A tryptophan stands out on one helix of our target, a STAS domain-containing protein, beside a helical surface of serines, alanines and larger nonpolar residues.

The target: MSERQVVVFSVDSESYSKPWAELKALGLDAIRQGELVIDVSAWTEASSAHLAVMVYWWQSAKTIDRSVTVTGMNPTFKTLAELGGVTCIETGEPDAGH

The starting 69-residue minibinder: SMKEEKIKRLREILKDSPEGLKLLDELVEAVKGMDPDKIEKKFIEIIKKSPKPREAIRMMIILIIAYLN

Co-folded model of the target and the binder:
């Protein structure tokens, strides 16, 4: 069976240490090729900068009428997303802050 | 710009919180002209001293997202 047009991208543990600009670019080409699922379960730590990169991917897809769904966020990432009002990156729904 | 608009809205939310406004101003000033790769580390240094860590972390996340675009 050939692969579908949906792009699935999994980060690796080594990517967690990349500079912010490199992390932003990591999924950008894949976003432009189609709908994207990004699995971040290999990132066992959490930071607000890494969360902001996920928001960047989500926002970038929206600007070209595409979508990104982030999966595999550890509990600390989920807490940060709730605090920042950006749980939409995992659910696919706008986070209205309710 | 989107960054400036988000910061303006954050100030409006904090208008009745002098300590919140002081922290916001400190965070924004501290990273003025700074390489985006260094912003989070600088914010963390500042918010570690905050007596209200949950509120400080929330403000940091909002600002980092705003600075990212």
């Amino acid at each position: 069976m050939s692969e579908r047009q949906v792009v699935v991208f999994s980060v690796d543990s080594e990517s967690y240490s990349k500079p912010w600009a490199e992390l932003k670019a990591l999924g950008l080409d894949a976003i432009r090729q189609g709908e994207l699922v990004i699995d971040v379960s290999a990132w066992t730590e959490a930071s607000s900068a890494h969360l902001a990169v996920m928001v960047y991917w989500w926002q970038s897809a929206k600007t070209i009428d595409r979508s990104v769904t982030v999966t595999g966020m550890n509990p600390t990432f989920k807490t940060l997303a709730e605090l920042g009002g950006v749980t939409c990156i995992e659910t696919g729904e706008p986070d209205a802050g309710h | 710009s989107m960054k400036e608009e988000k910061i303006k809205r954050l100030r409006e939310i904090l208008k009745d919180s002098p300590e919140g406004l002081k922290l916001l101003d400190e965070l924004v000033e501290a990273v003025k002209g700074m390489d985006p790769d260094k912003i989070e580390k600088k914010f963390i240094e500042i918010i570690k001293k905050s007596p209200k860590p949950r509120e400080a972390i929330r403000m940091m996340i909002i600002l980092i997202i705003a600075y990212l675009n």

Binder Pro36 and Leu68 meet that tryptophan, Trp20, while the binder's fourth helix lies across the neighbouring surface. Every structure and binding outcome here is computed, and none is measured. Each variant mutates the incumbent, the best binder so far.

Problem: Do p.Met34Asn and p.Asp35Asn, at loop positions without steady target contacts, affect binding?

Solution: They seem to: predicted binding improves, and this variant becomes the incumbent. Asn34 and binder Ile39 now rest against target Trp20, while Asn35 stays free. Better coverage of the ring may help, though neither mutation is tested alone.

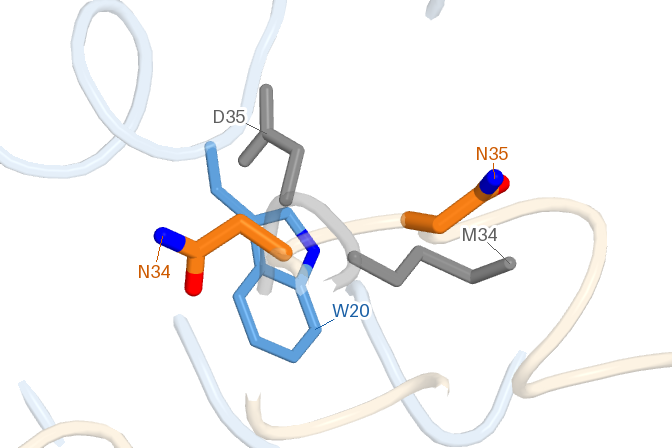
Mutations p.Met34Asn and p.Asp35Asn near target Trp20, with old side chains gray, new ones orange and target residues blue. Dashes in these pictures mark polar contacts in a single prediction; only those that persist from model to model count as bonds in the text.

Problem: In helix 4, Ile65 touches target Ala52 and Val55. Would p.Ile65Val disrupt binding?

Solution: No, modelled binding looks undisturbed, and the incumbent stays. Valine keeps both contacts, so isoleucine's extra carbon seems dispensable.

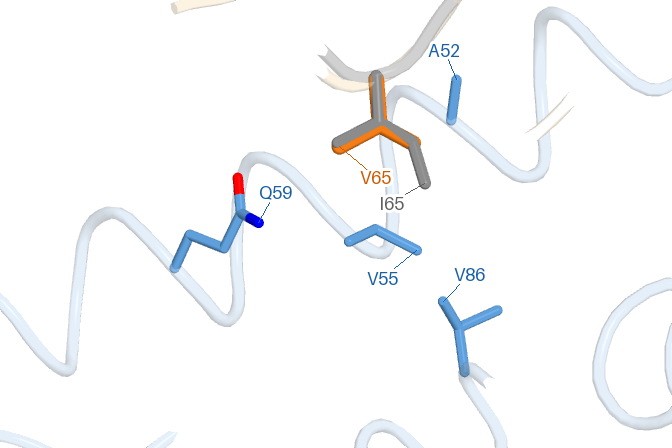
Mutation p.Ile65Val with target Ala52, Val55, Gln59 and Val86.

Problem: Asn34, Pro36 and Leu68 touch target Trp20, and Glu40 hydrogen-bonds to target Ser48. Hypothetically, would p.Asn34Phe, p.Pro36Asp, p.Glu40Gln and p.Leu68Pro make binding worse or better?

Solution: Far worse, by prediction, with no reliable placement of the binder. Proline may distort helix 4, but any of the four could contribute.

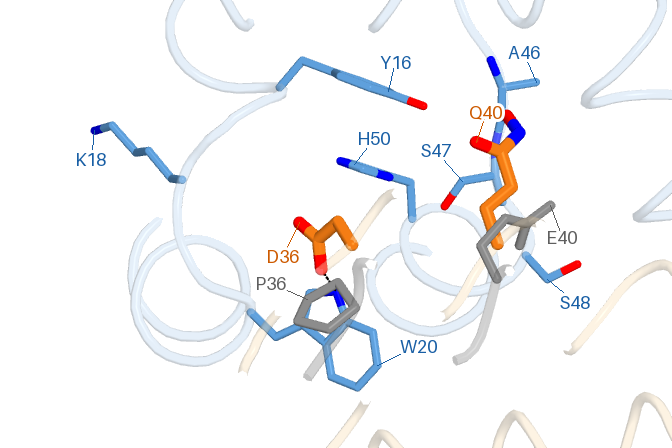
Mutations p.Glu40Gln and p.Pro36Asp near target Trp20, Ser47 and Ser48.

Problem: Ile57 and Arg58 touch target Leu83, Ile61 meets target Leu51, Leu80 and Gly84, and Ile65 meets target Ala52 and Val55. Do p.Ile57Gln, p.Arg58Gln, p.Ile61Leu and p.Ile65Leu affect binding?

Solution: They seem to: computed binding weakens greatly, and the pose becomes uncertain. Polar glutamine at 57 may suit this greasy patch poorly, though its effect is not isolated.

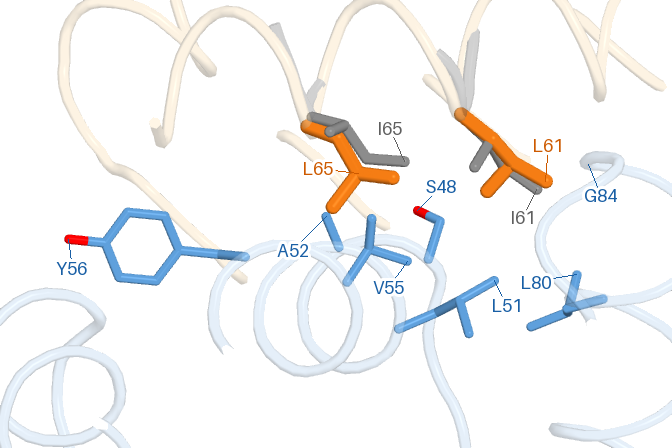
Mutations p.Ile65Leu and p.Ile61Leu, overlaid on the earlier pose, near target Leu51, Ala52 and Val55.

Problem: Ile64 touches target Trp20 and Ala52, and Ile65 touches target Ala52 and Val55. Would p.Ile64Val with p.Ile65Leu disrupt binding?

Solution: Yes, predicted binding is severely disrupted. Both mutations are conservative, and no dependable pose remains to explain the loss.

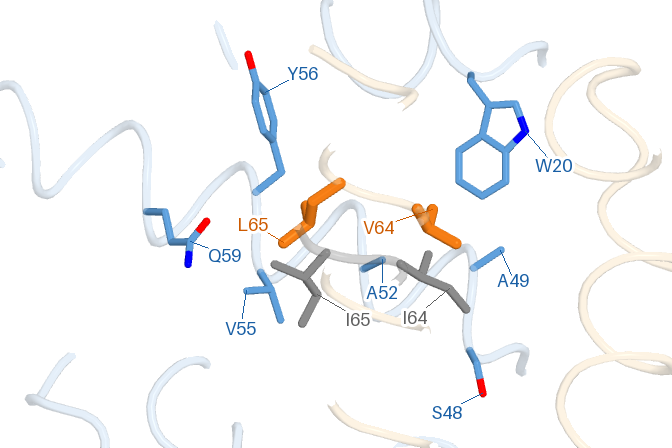
Mutations p.Ile65Leu and p.Ile64Val near target Trp20, Ala52 and Val55.

Problem: Loop residue Ile39 touches target Trp20, while Lys48 in helix 3 has no steady partner. Would p.Ile39Asp and p.Lys48Met, together with the same p.Ile64Val and p.Ile65Leu, make binding worse or better?

Solution: Far better in the model, and all four enter the incumbent. The pose shifts. Met48 reaches target Leu83, Val64 sits on target Ala49 and Ala52, and Leu65 adds target Tyr56. Asp39 makes no steady contact, while binder Asn34 hydrogen-bonds to the target backbone at Trp20 and Ala21. Evidently the mutation at 39, at 48 or both lets the previously harmful pair fit, perhaps by reseating the binder.

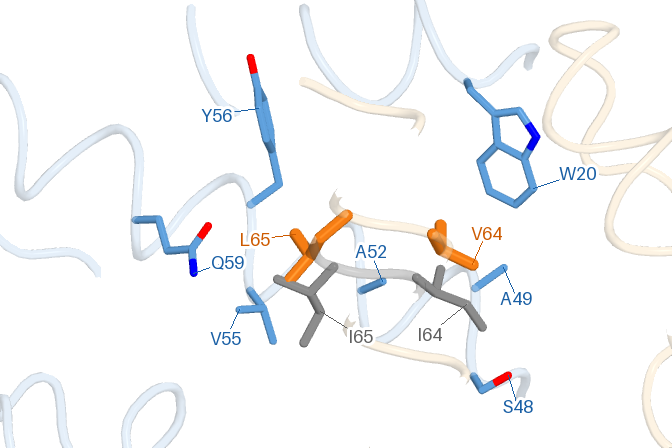
Mutations p.Ile65Leu and p.Ile64Val near target Ala49, Ala52 and Tyr56.

Problem: Ile57 lies against target Leu80 and Leu83, and Leu65 against target Ala52, Val55 and Tyr56. Do p.Ile57Phe and p.Leu65Tyr affect binding?

Solution: They seem to: predicted binding weakens sharply. Both rings keep those partners, but the binder's loop loses target Pro19 and its bond to Ala21. Added bulk may lever the loop away.

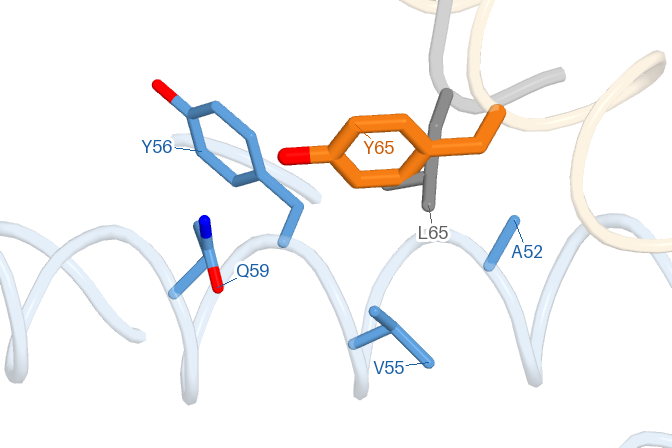
Mutation p.Leu65Tyr with target Ala52, Val55, Tyr56 and Gln59.

Problem: Val31 in helix 2 touches target Trp20, and terminal Asn69 touches target Tyr56. Would p.Val31Ala and p.Asn69Leu disrupt binding?

Solution: Yes, modelled binding suffers badly, leaving no trustworthy pose. Alanine may cover the tryptophan less well, but the two mutations cannot be separated.

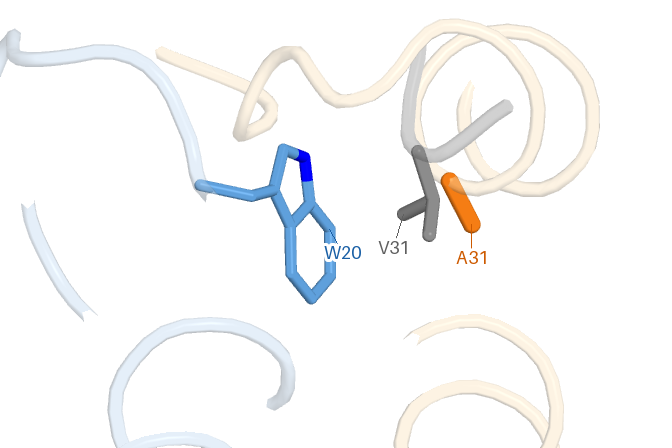
Mutation p.Val31Ala beside target Trp20.

Problem: Binder Leu23, in helix 2, makes no lasting target contact. Hypothetically, would p.Leu23Glu make binding worse or better?

Solution: Better, as computed, giving a new incumbent. Glu23 also stays off the target. Elsewhere, binder Glu40 and Met60 settle against target Ser48, and Glu40 bonds to the backbone of target Ala49, while binder Val31 leaves the tryptophan. The effect looks indirect, and the contacts do not reveal its cause.

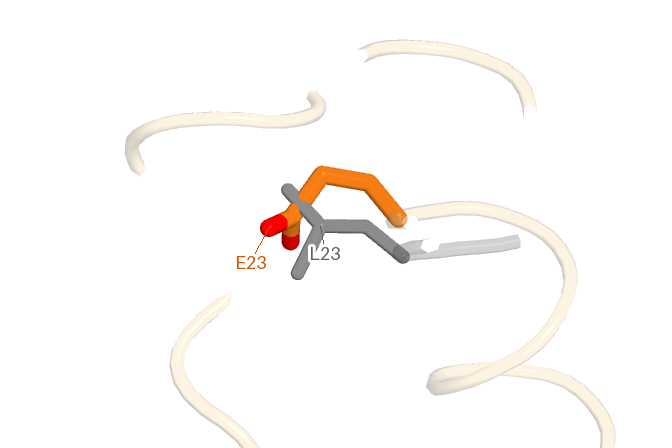
Mutation p.Leu23Glu, with no target residue near enough to draw.

Problem: Val64 rests on target Ala49 and Ala52. Does the reversion p.Val64Ile affect binding?

Solution: It seems to: predicted binding weakens. Isoleucine adds target Ser48, but binder Ile61 loses target Ala52. In this pose, one extra carbon may hold the helices apart.

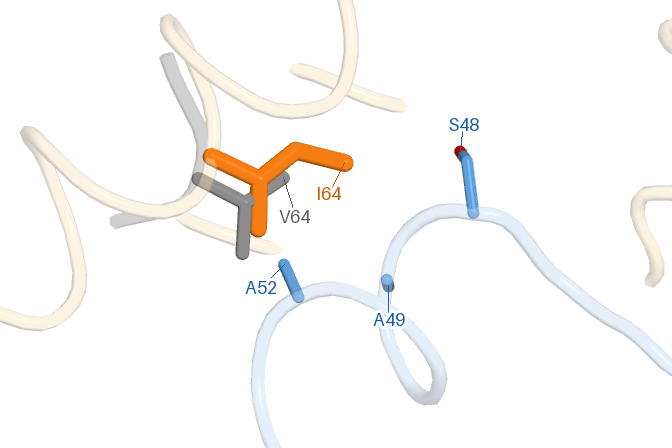
Mutation p.Val64Ile with target Ser48, Ala49 and Ala52.

Problem: Ile61 nestles against target Leu51 and Ala52. Would p.Ile61Trp disrupt binding?

Solution: Yes, a large loss is predicted, and the binder finds no convincing position. An indole ring is probably too big for this central spot.

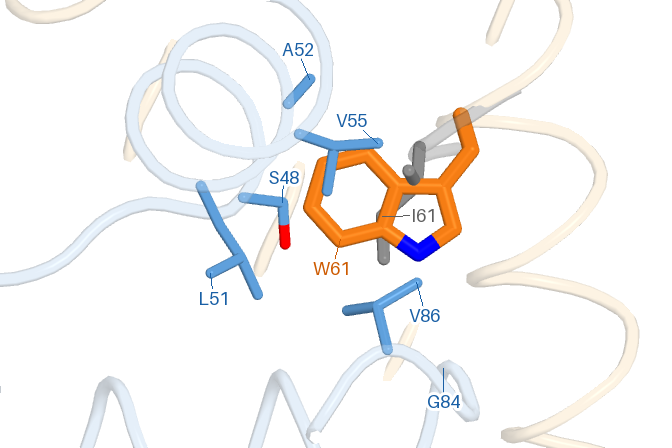
Mutation p.Ile61Trp among target Leu51, Ala52, Val55 and Val86.

Problem: Asn34 touches target Pro19 and Trp20, Asp37 grazes target Ser17, Lys38 has no steady partner, and Leu65 meets target Ala52, Val55 and Tyr56. Would p.Asn34Asp, p.Asp37Lys, p.Lys38Tyr and p.Leu65Lys make binding worse or better?

Solution: Worse, in the model. Asp34 keeps its contacts, and residues 37 and 38 make no steady ones. Lys65 hydrogen-bonds to target Gln59, but binder residues 65, 68 and 69 all lose target Tyr56. Uncovering that ring may cost more than the new bond repays.

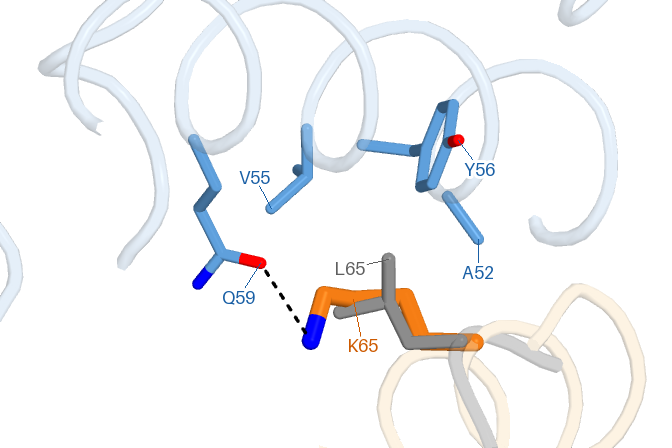
Mutation p.Leu65Lys with target Ala52, Val55, Tyr56 and Gln59.

Problem: Pro36 spans target Ser17 through Trp20, Asp37 brushes target Ser17, Ile57 touches target Leu80 and Leu83, and Arg58 bonds to the backbone of target Gly84. Do p.Pro36Ile, p.Asp37Tyr, p.Ile57Val and p.Arg58Glu affect binding?

Solution: They seem to: computed binding weakens. Val57 keeps both leucines and Tyr37 skims target Trp20, but Ile36 retains only target Ser17. Glu58 cannot donate arginine's hydrogen bond, and binder Glu40 loses its bond to target Ala49. These losses plausibly outweigh new contacts around the tryptophan.

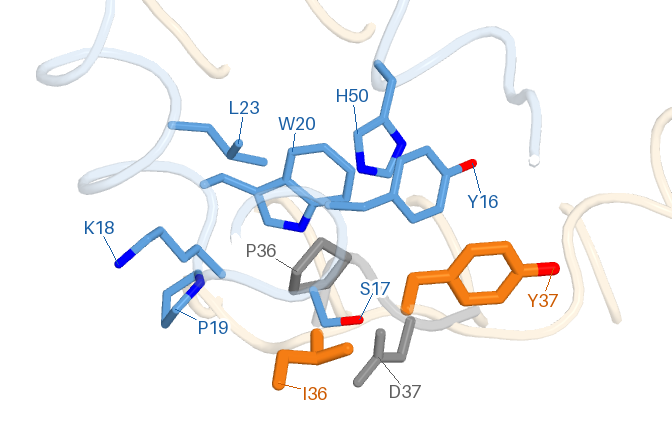
Mutations p.Pro36Ile and p.Asp37Tyr near target Ser17, Lys18, Pro19 and Trp20.

Problem: Arg54, in helix 4, leans on target Leu83. Would p.Arg54Tyr disrupt binding?

Solution: Yes, predicted binding falls steeply. Tyrosine keeps that contact, but binder Ala30 loses its backbone bond to target Trp20, and binder Pro36 loses target Ser17. These distant changes hardly explain so large a drop.

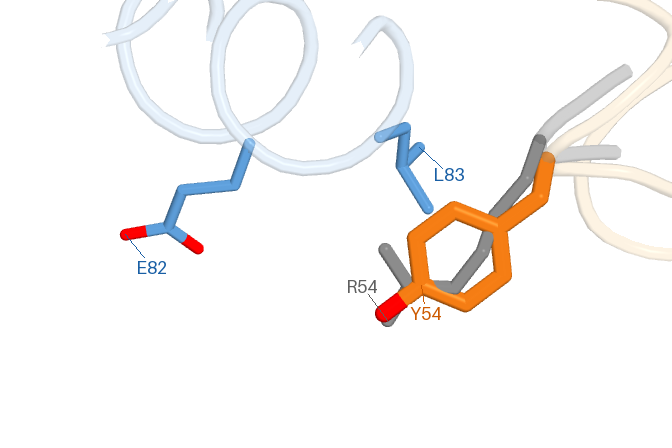
Mutation p.Arg54Tyr beside target Glu82 and Leu83.

Problem: Ile44 in helix 3 touches target Leu80, and Arg54 touches target Leu83. Hypothetically, would p.Ile44Met and p.Arg54Val make binding worse or better?

Solution: Far worse, by prediction. Each new side chain only grazes its leucine, and binder Arg58 moves its backbone partner from target Gly84 to Leu83. Looser nonpolar packing is a likely cause.

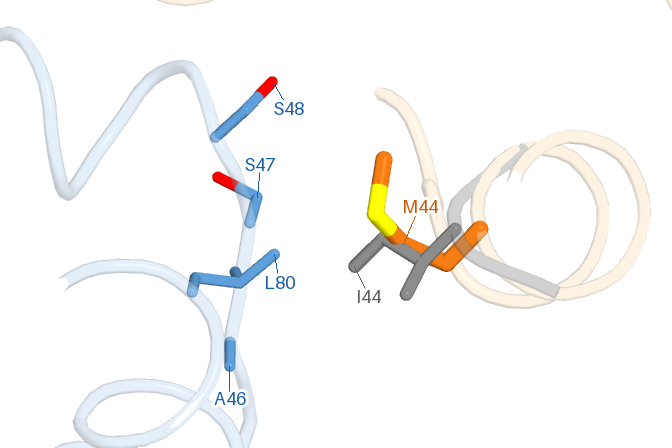
Mutation p.Ile44Met with target Ala46, Ser47, Ser48 and Leu80.

Problem: Met60 touches target Ser48, and Val64 touches target Ala49 and Ala52. Do p.Met60His and p.Val64Met affect binding?

Solution: They seem to: modelled binding weakens greatly, with no secure pose. Crowding at 64 would agree with the isoleucine result, though histidine may also contribute.

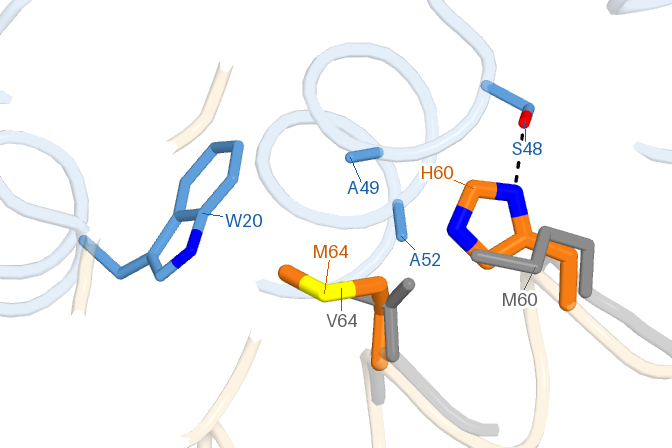
Mutations p.Val64Met and p.Met60His near target Trp20, Ser48, Ala49 and Ala52.

The best design overall is the incumbent carrying p.Leu23Glu, p.Met34Asn, p.Asp35Asn, p.Ile39Asp, p.Lys48Met, p.Ile64Val and p.Ile65Leu. It has a confidently modelled interface and is predicted to bind far better than the start.

Its sequence: SMKEEKIKRLREILKDSPEGLKELDELVEAVKGNNPDKDEKKFIEIIMKSPKPREAIRMMIILVLAYLN

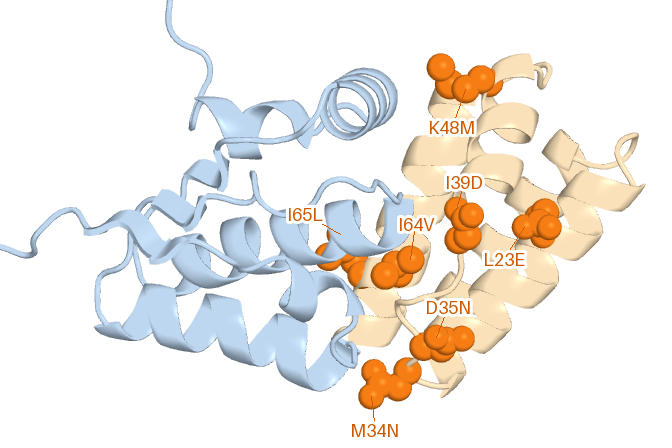
The final complex, with the target pale blue, the binder pale orange and side chains that differ from the start as orange spheres.

What, then, does this target want? The predictions favor modest aliphatic side chains along binder helix 4: Ile61, Val64 and Leu65 around target Ala52, with Leu65 and Leu68 covering target Tyr56. Over target Leu80 and Leu83, they favor nonpolar packing from binder Ile44, Met48 and Ile57, joined by the long side chain of Arg54. Around target Trp20, they favor a loop bearing Asn34 and Pro36. Binder Glu40 and Arg58 supply hydrogen bonds to the target backbone, and Glu23 helps from outside the interface. Many of these positions change only in groups, so their individual roles remain inferences.

The predictions disfavor tryptophan at 61, tyrosine at 54 and, in the final pose, side chains larger than valine at 64. Less certainly, they argue against aromatic rings at 57 and 65, lysine at 65 and proline at 68. Even conservative swaps need judging in context, since their modelled fit can depend on the rest of the binder.